Side-chain recognition between an antibody Fv and a UPF0102 protein

A surface that mixes hydrophobic side chains, available backbone groups and arginines poses a chemical problem: a partner must bury the first without leaving the others unsatisfied. Such a surface, built from helix, strand and loop residues, was the site considered on the UPF0102 protein DCR65_00525 from Gammaproteobacteria. All statements about binding rest on computed assessments of predicted structures, with nothing measured.

Target sequence: MTRHVEPPAPPADQRHARGRAAEQAALTAAESAGFSLVARNYRCRRGEIDLILTDQGVLVFVEVRYRSHPAFGDGAASITATKRRRIIAAATHFLGTCYRRTLPPCRFDVVSVSPPNYRVDWIRNAFGLDF

Starting Fv: VH: QVQLVQSGAEVKKPGSSVKVSCKASGGTLSDYYIHWVRQAPGQGLEWMGGIPPGEGITDYNQRFKGRVTITADESTSTAYMELSSLRSEDTAVYYCARSLITFYVIVPIDYWGQGTLVTVSS VL: DIVMTQTPLSLSVTPGQPASISCRSSQSLPEIFNSIYLHWYLQKPGQSPQLLIYFASKRASGVPDRFSGSGSGTDFTLKISRVEAEDVGVYYCMQQQQDPSTFGQGTKLEIK

Backbone model:
Amino acid sequence: MTRHVEPPAPPADQRHARGRAAEQAALTAAESAGFSLVARNYRCRRGEIDLILTDQGVLVFVEVRYRSHPAFGDGAASITATKRRRIIAAATHFLGTCYRRTLPPCRFDVVSVSPPNYRVDWIRNAFGLDF
Amino acid sequence: QVQLVQSGAEVKKPGSSVKVSCKASGGTLSDYYIHWVRQAPGQGLEWMGGIPPGEGITDYNQRFKGRVTITADESTSTAYMELSSLRSEDTAVYYCARSLITFYVIVPIDYWGQGTLVTVSS
Amino acid sequence: DIVMTQTPLSLSVTPGQPASISCRSSQSLPEIFNSIYLHWYLQKPGQSPQLLIYFASKRASGVPDRFSGSGSGTDFTLKISRVEAEDVGVYYCMQQQQDPSTFGQGTKLEIK
């Protein structure tokens, strides 16, 4: 059984509420594809990650983005270096907490959610560690 | 640039213990996982164990079955490896080596101490 | 424990010629964030080991581009495009994915 971790309710913020709806659309698509949920909105001092899932034994760390303008060329490949560092920090903190020196198979995915109807575009293996 | 400086060569009798030191200079141990690796004459490399910074749990290769104790003293930036119940087969060069911890993940060993020859003979 | 098997155990190379060293793991090494925790070290005569290649294919700082690494799963290769006299020594592969970390037996490279 997959454990689900909910963050505290955010302040009233239109942008934050839209982000949570996009996360739910991504999670719904993932569960329909056979992924299992491990955690939502995992945070540590240096970073955060929207979803942690498993896909047939592989840990999948997912960043979810909402695109309000489909005409922009800012797809999944446009994650900033600063945002990548925060995602990596949260993911590796999770691994350090749950694993020691035996590292599981794992990857980073990026999901773009767009109008209409929260269309989900899933990019597997979107980036690696910044060494 | 941090250097790892190890204690000098030792000659020991079977059944005794040896304690090798590894001092970090030009920095501290607080960012590093310290590995211990040995190399018998004419042989390859064998990982013995390691110690994370702070109060993390020390890791041991089970092949040594409790004969190895690895410790660190952060106030002197020195790690130690003690091998007990020495046998002639323990004759080897003992290395300390480091991995930088980045984002809570151990990265590759990127620097090795000079090695400490331990000779076990009657 | 993951056993790392190197071939050949020894090779003699004419300067300027290529060399290739194989490393095989007893278990498949998974991708961890697009990286495989398989590394290559060179131990020159009388010296401590030094890092050459990390994560299967990335050159360490200061390592010449004549060194390259590749591979996935259970099969990994270190290549030297043109061997130089300073490349003499013993080459080790190492896995760092699963405790205990383990090394191959080593490949001694000599100049003819």

Binder residues carry H: for the heavy chain or L: for the light chain, and target residues have no prefix. Numbering is sequential along each chain. Each mutant was compared with the parent sequence, meaning the best design at that point.

The first mutant combined H:Y104W, H:V107G and L:E31P. H:Tyr104 had rested on helical Thr92 and His93, H:Val107 on Phe131, and L:Glu31 had shared a backbone hydrogen bond with Cys106. The edits were expected to reduce affinity greatly. No reliable binding geometry emerged, although proline could plausibly have distorted the backbone pairing.

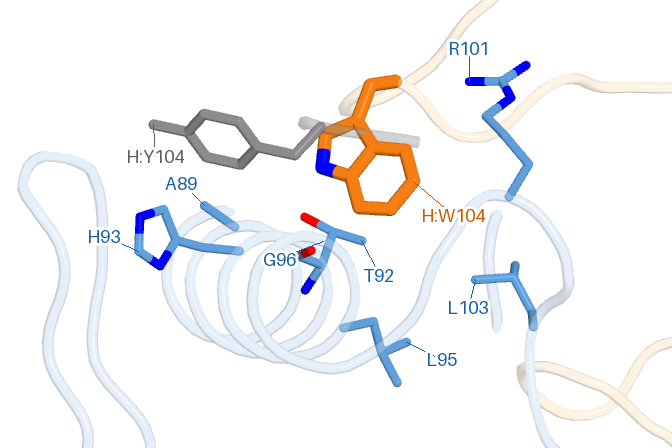
H:Y104W near Thr92 and His93, with the old side chain gray, the new one orange and target residues blue. The close-ups each come from a single predicted structure, whose polar contacts are dashed; a bond that most other predictions lack is treated as absent in the text.

H:V105L, L:I32L and L:F33E came next. H:Val105 had touched Thr92, and L:Ile32 Leu103 and Cys106. L:Phe33 had paired its backbone with Cys106 and set its ring among Phe61, Leu95, Arg107, Phe108 and Leu129. A large reduction in affinity was expected. The complex could not be modelled with confidence; a carboxylate in that largely hydrophobic pocket was a likely liability.

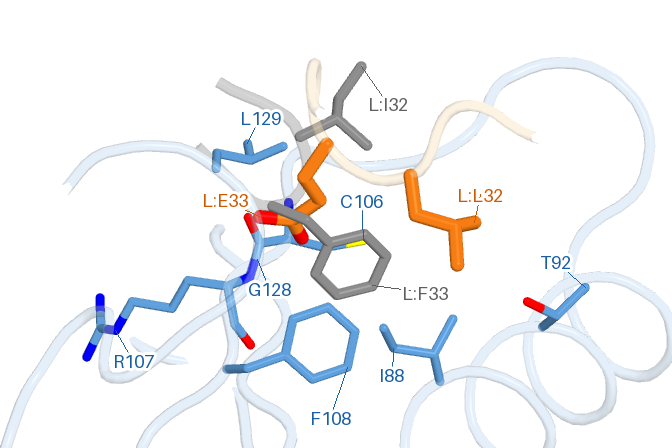
L:F33E and L:I32L beside Cys106, Phe108 and Leu129.

Another mutant paired H:Y104L, at the contact with Thr92 and His93, with L:N34F, where asparagine had grazed Asn125, Phe127 and Gly128. This was expected to reduce affinity sharply. The binder's placement was too uncertain for contacts to explain why.

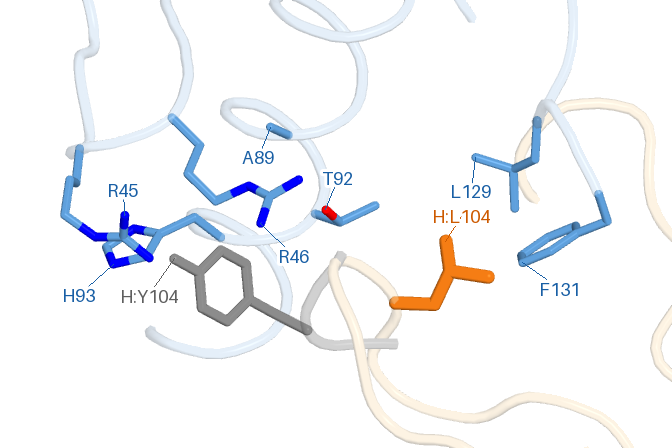
H:Y104L laid onto the parent's pose, near Arg46, Thr92 and His93.

H:T102L and L:D99L replaced a threonine that scarcely reached Phe131 and an aspartate that formed a salt bridge with Arg101. Together they were expected to enhance affinity, and both entered the parent sequence. H:Leu102 lay against Ile88 and Phe131, while L:Leu99 stayed against Arg101 and hydrogen-bonded to it, backbone to backbone. The added packing and hydrogen bond apparently outweighed the lost charge pair.

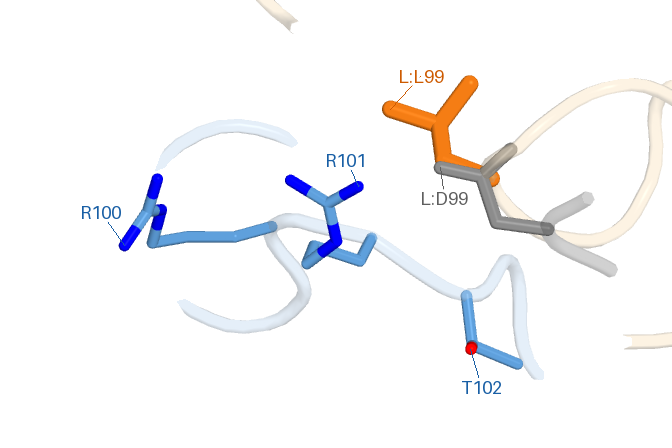
L:D99L beside Arg100, Arg101 and Thr102.

H:Y104F removed the hydroxyl from the ring on Thr92 and His93, while L:Q98F replaced a glutamine hydrogen-bonded to Thr102. Affinity was expected to fall steeply. No dependable pose was found, so the loss of either polar group remained only a possible cause.

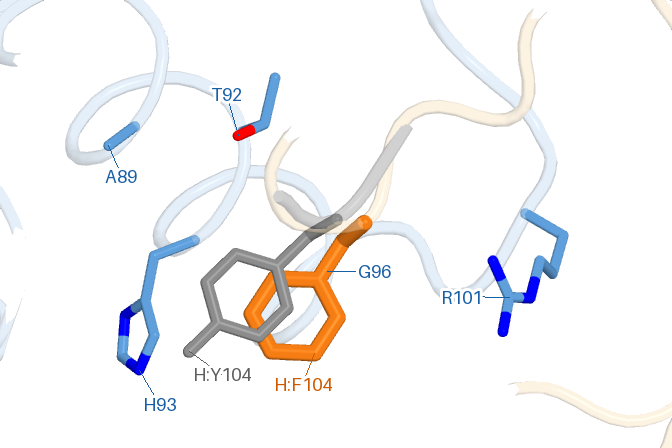
H:Y104F near Thr92, His93 and Gly96.

L:F33V and L:L99Y changed the pocket ring and the leucine against Arg101. The pair was expected to reduce affinity severely. The modelled arrangement was unreliable, but valine was probably too short to fill the pocket.

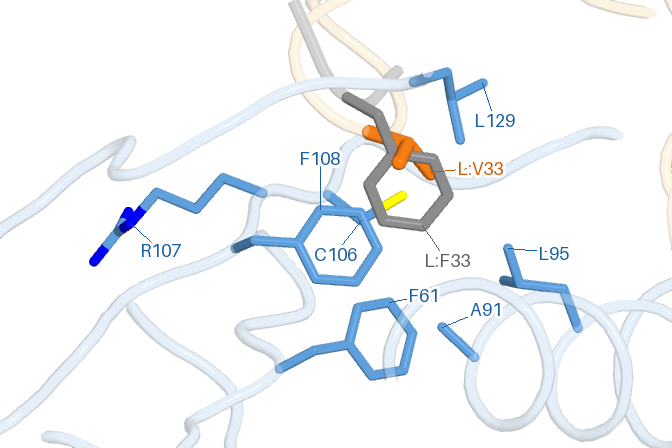
L:F33V among Phe61, Leu95, Phe108 and Leu129.

In the next mutant, H:L102H altered the contact with Ile88 and Phe131, and L:I32V the contact with Leu103 and Cys106. Enhanced affinity was expected, and this became the parent sequence. H:His102 retained only Phe131, while L:Val32 kept the same partners. The contacts did not explain the gain.

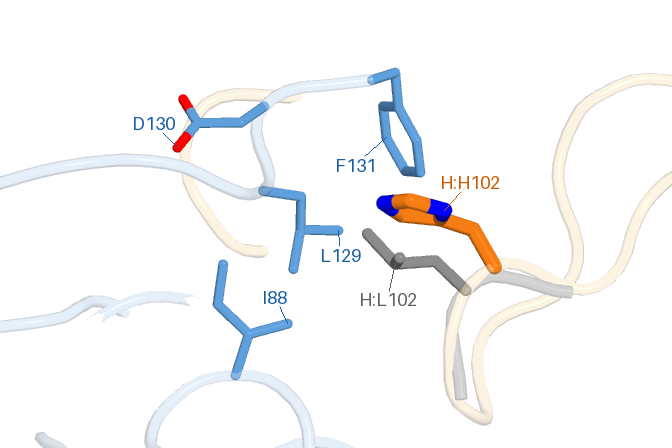
H:L102H near Ile88, Leu129 and Phe131.

H:F103Y, L:Q98Y and L:P100A followed. H:Phe103 had lain against Arg46, Arg85, Ile88 and Ala89, L:Gln98 against Thr102, and L:Pro100 had brushed Arg101. These edits were expected to reduce affinity. L:Tyr98 still met Thr102, but H:Tyr103 lost Arg85, L:Ala100 made no lasting contact, and L:Leu99 lost its backbone bond to Arg101. Removing proline may have loosened that light-chain loop.

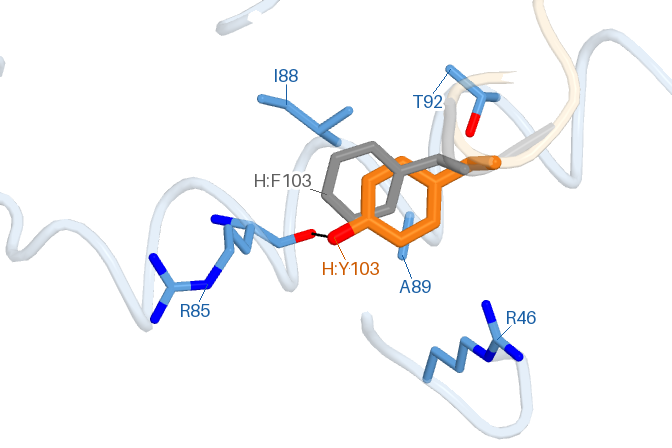
H:F103Y beside Arg46, Arg85, Ile88 and Ala89.

L:P30V and L:F33I replaced a proline on Pro105 and the ring in the pocket. A much reduced affinity was expected. L:Val30 still touched Pro105, and L:Ile33 kept the Cys106 bond but no longer reached Phe61 or Leu95. H:Phe103 also left Ile88 and Ala89. Backbone pairing seemingly could not compensate for shallower packing.

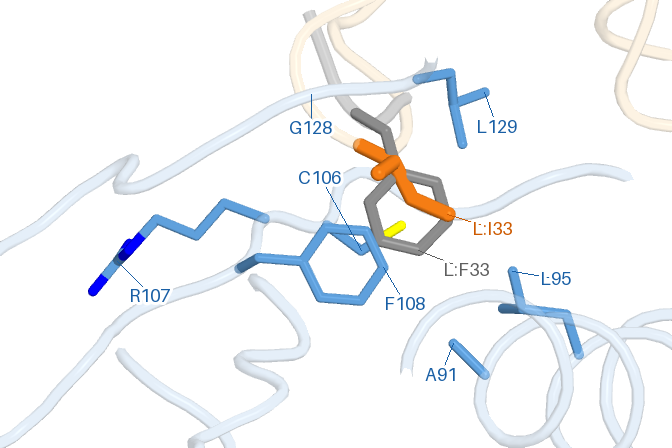
L:F33I near Leu95, Cys106, Phe108 and Leu129.

H:Y104F and L:F33Y subtracted one hydroxyl and added another. In this parent H:Tyr104 had touched Arg46, Thr92 and His93, its backbone bonding to Thr92, while L:Phe33 had reached Phe61. The exchange was expected to reduce affinity greatly. H:Phe104 kept only its packing on Thr92, and L:Tyr33 hydrogen-bonded to Thr92 but lost Phe61 and Arg107. The hydroxyl's need for a partner may have redirected the ring.

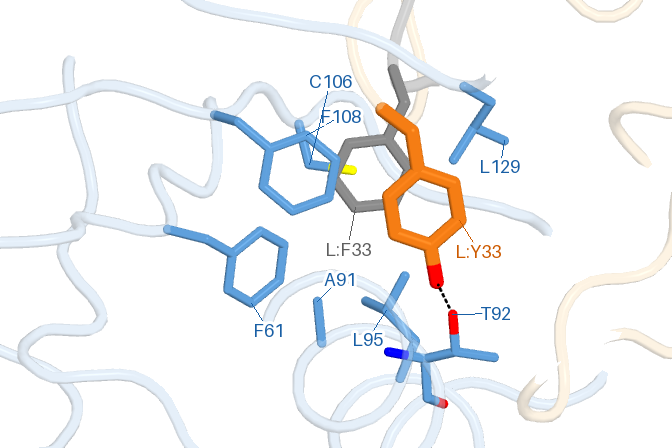
L:F33Y among Phe61, Thr92, Leu95 and Phe108.

With H:F103E and L:N34G, the edits fell on the ring beside Arg46 and Arg85 and on an asparagine hydrogen-bonded to Asn125. Affinity was expected to decline. H:Glu103 touched Ile88 and Ala89 but neither arginine, and L:Gly34 merely skimmed Cys106. Nearby positive charges did not guarantee a salt bridge, and either residue's lost contacts could have mattered.

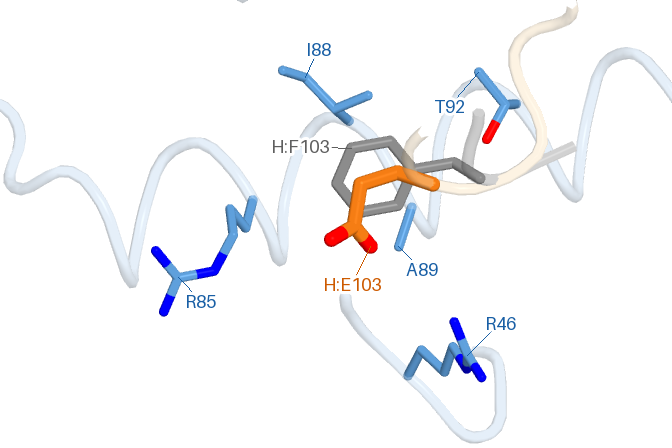
H:F103E near Arg46, Arg85, Ile88 and Ala89.

H:Y104W, L:E31K and L:F33T changed the tyrosine on the helix and both residues paired with Cys106. They were expected to reduce affinity sharply. The bonds to Cys106 survived, but L:Thr33 packed only against Phe108 and Leu129, and H:Trp104 moved to Tyr99, Arg100, Arg101 and Leu103. An underfilled pocket and a displaced heavy-chain loop probably both contributed.

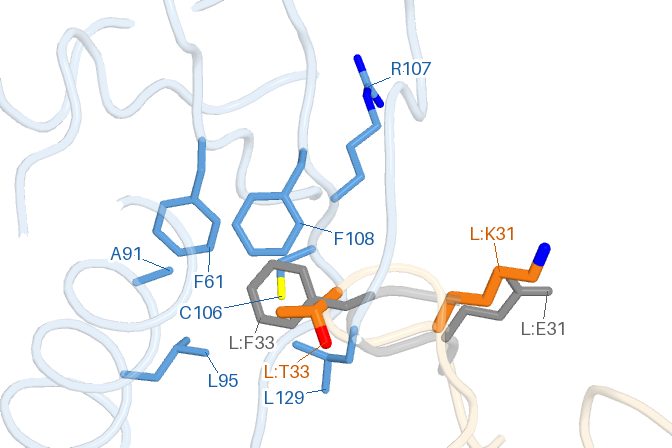
L:F33T and L:E31K near Phe61, Cys106 and Phe108.

H:Y104S, L:F33Y and L:L99I altered contacts with the helix, the pocket and Arg101, respectively. The expected reduction in affinity was large. L:Ile99 preserved leucine's contacts, H:Ser104 bonded to Arg46 but lost His93, and L:Tyr33 again engaged Thr92 and lost Phe61. New hydrogen bonds appeared to be poor substitutes for the earlier ring packing.

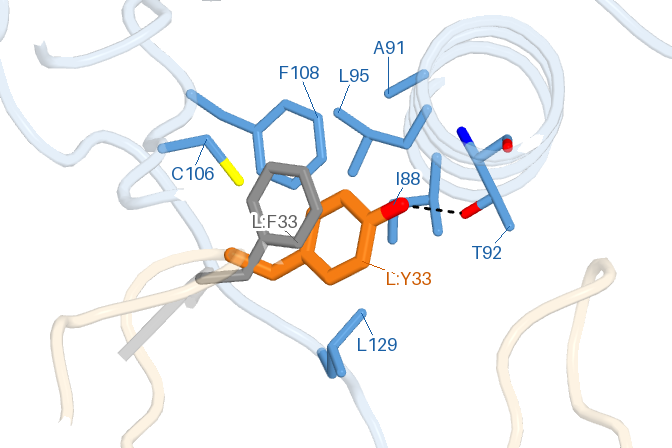
L:F33Y beside Thr92, Leu95 and Phe108.

H:H102L, H:V107G and L:V32I were then combined. Both heavy-chain residues had touched Phe131, and L:Val32 had met Leu103 and Cys106. This mutant was expected to enhance affinity and became the parent sequence. L:Ile32 kept those partners, and H:Leu102 reached Ile88, Leu129 and Phe131. H:Gly107 hardly met Phe131, but H:Leu100 now did, and H:Val105 gained Leu129. Only H:V107G distinguished this sequence from the earlier parent carrying H:T102L and L:D99L, suggesting that glycine let its neighbours settle closer. The first mutant's loss therefore probably involved its other edits.

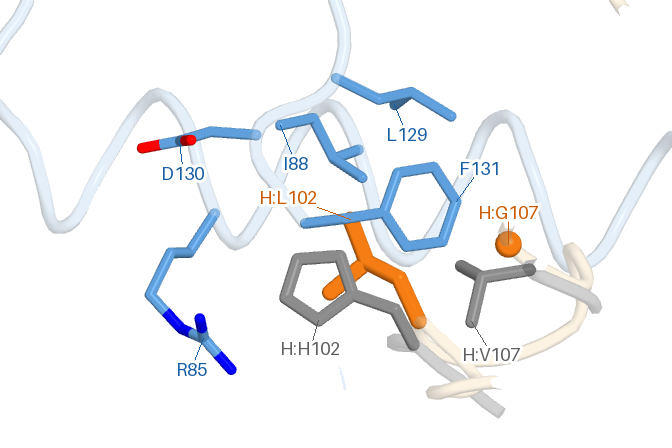
H:H102L and H:V107G near Ile88, Leu129 and Phe131.

H:D59L, L:E31A and L:L99W replaced an aspartate salt-bridged to Arg100 and the residues paired with the backbones of Cys106 and Arg101. Greatly reduced affinity was expected. L:Ala31 kept its bond and L:Trp99 remained on Arg101, but H:Leu59 found no stable partner and L:Gln97 lost a hydrogen bond to Leu103. The missing charge pair, the bulky indole or both may have been responsible.

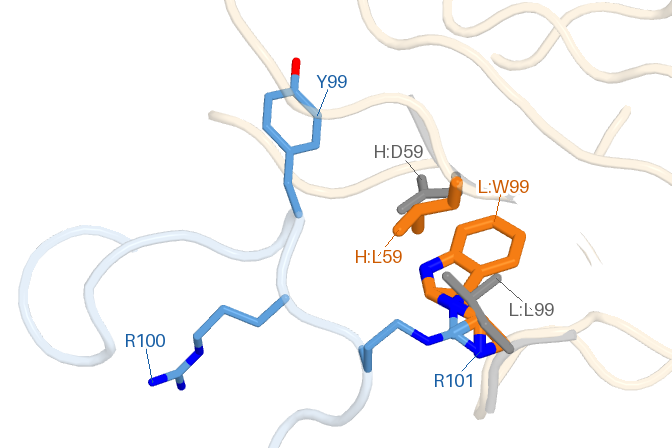
L:L99W and H:D59L near Tyr99, Arg100 and Arg101, with the parent laid onto the mutant's pose.

H:P52D, at a position without persistent target contact, was tried with L:F33Y in the pocket. The combination was expected to reduce affinity severely. No trustworthy pose resulted, though the outcome matched those of the other mutants bearing L:Tyr33.

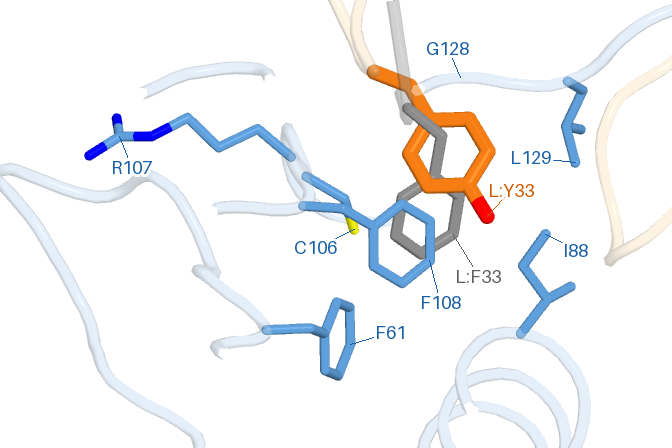
L:F33Y near Phe61, Cys106, Phe108 and Leu129.

The best design overall differed from the start by H:T102L, H:V107G and L:D99L. Its interface was confidently modelled, and together these edits were expected to enhance affinity greatly.

Best Fv: VH: QVQLVQSGAEVKKPGSSVKVSCKASGGTLSDYYIHWVRQAPGQGLEWMGGIPPGEGITDYNQRFKGRVTITADESTSTAYMELSSLRSEDTAVYYCARSLILFYVIGPIDYWGQGTLVTVSS VL: DIVMTQTPLSLSVTPGQPASISCRSSQSLPEIFNSIYLHWYLQKPGQSPQLLIYFASKRASGVPDRFSGSGSGTDFTLKISRVEAEDVGVYYCMQQQQLPSTFGQGTKLEIK

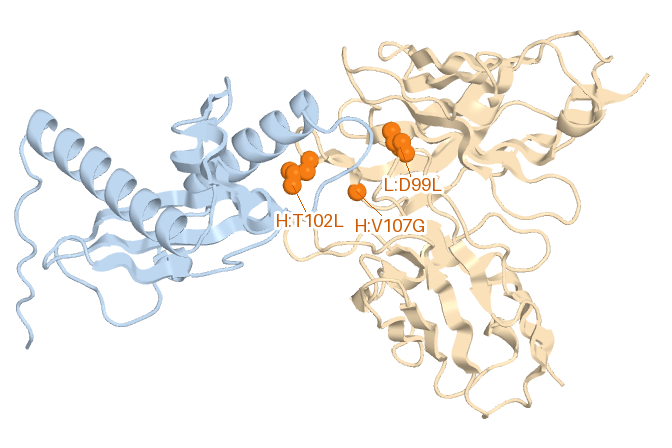
The whole complex, with the target pale blue, the binder pale orange and side chains that differ from the start as orange spheres.

The predictions favored phenylalanine at L:33, reaching Phe61, Leu95 and Phe108, supported by backbone pairing from L:Glu31 and L:Phe33 to Cys106, L:Gln97 to Leu103, and L:Leu99 to Arg101. They also favored H:Phe103 and H:Tyr104 along the helix, H:Asp59 beside Arg100, and aliphatic side chains at H:100, H:102 and H:105 around Phe131, with glycine at H:107. Histidine was also accommodated at H:102, alongside valine at L:32. Mutants with a smaller, charged or hydroxyl-bearing residue at L:33, or any tested replacement of H:Phe103, H:Tyr104 or L:Gln98, were disfavored. Those edits always came with others, so the case for avoiding them rested on repetition and was strongest for L:Phe33 and H:Tyr104.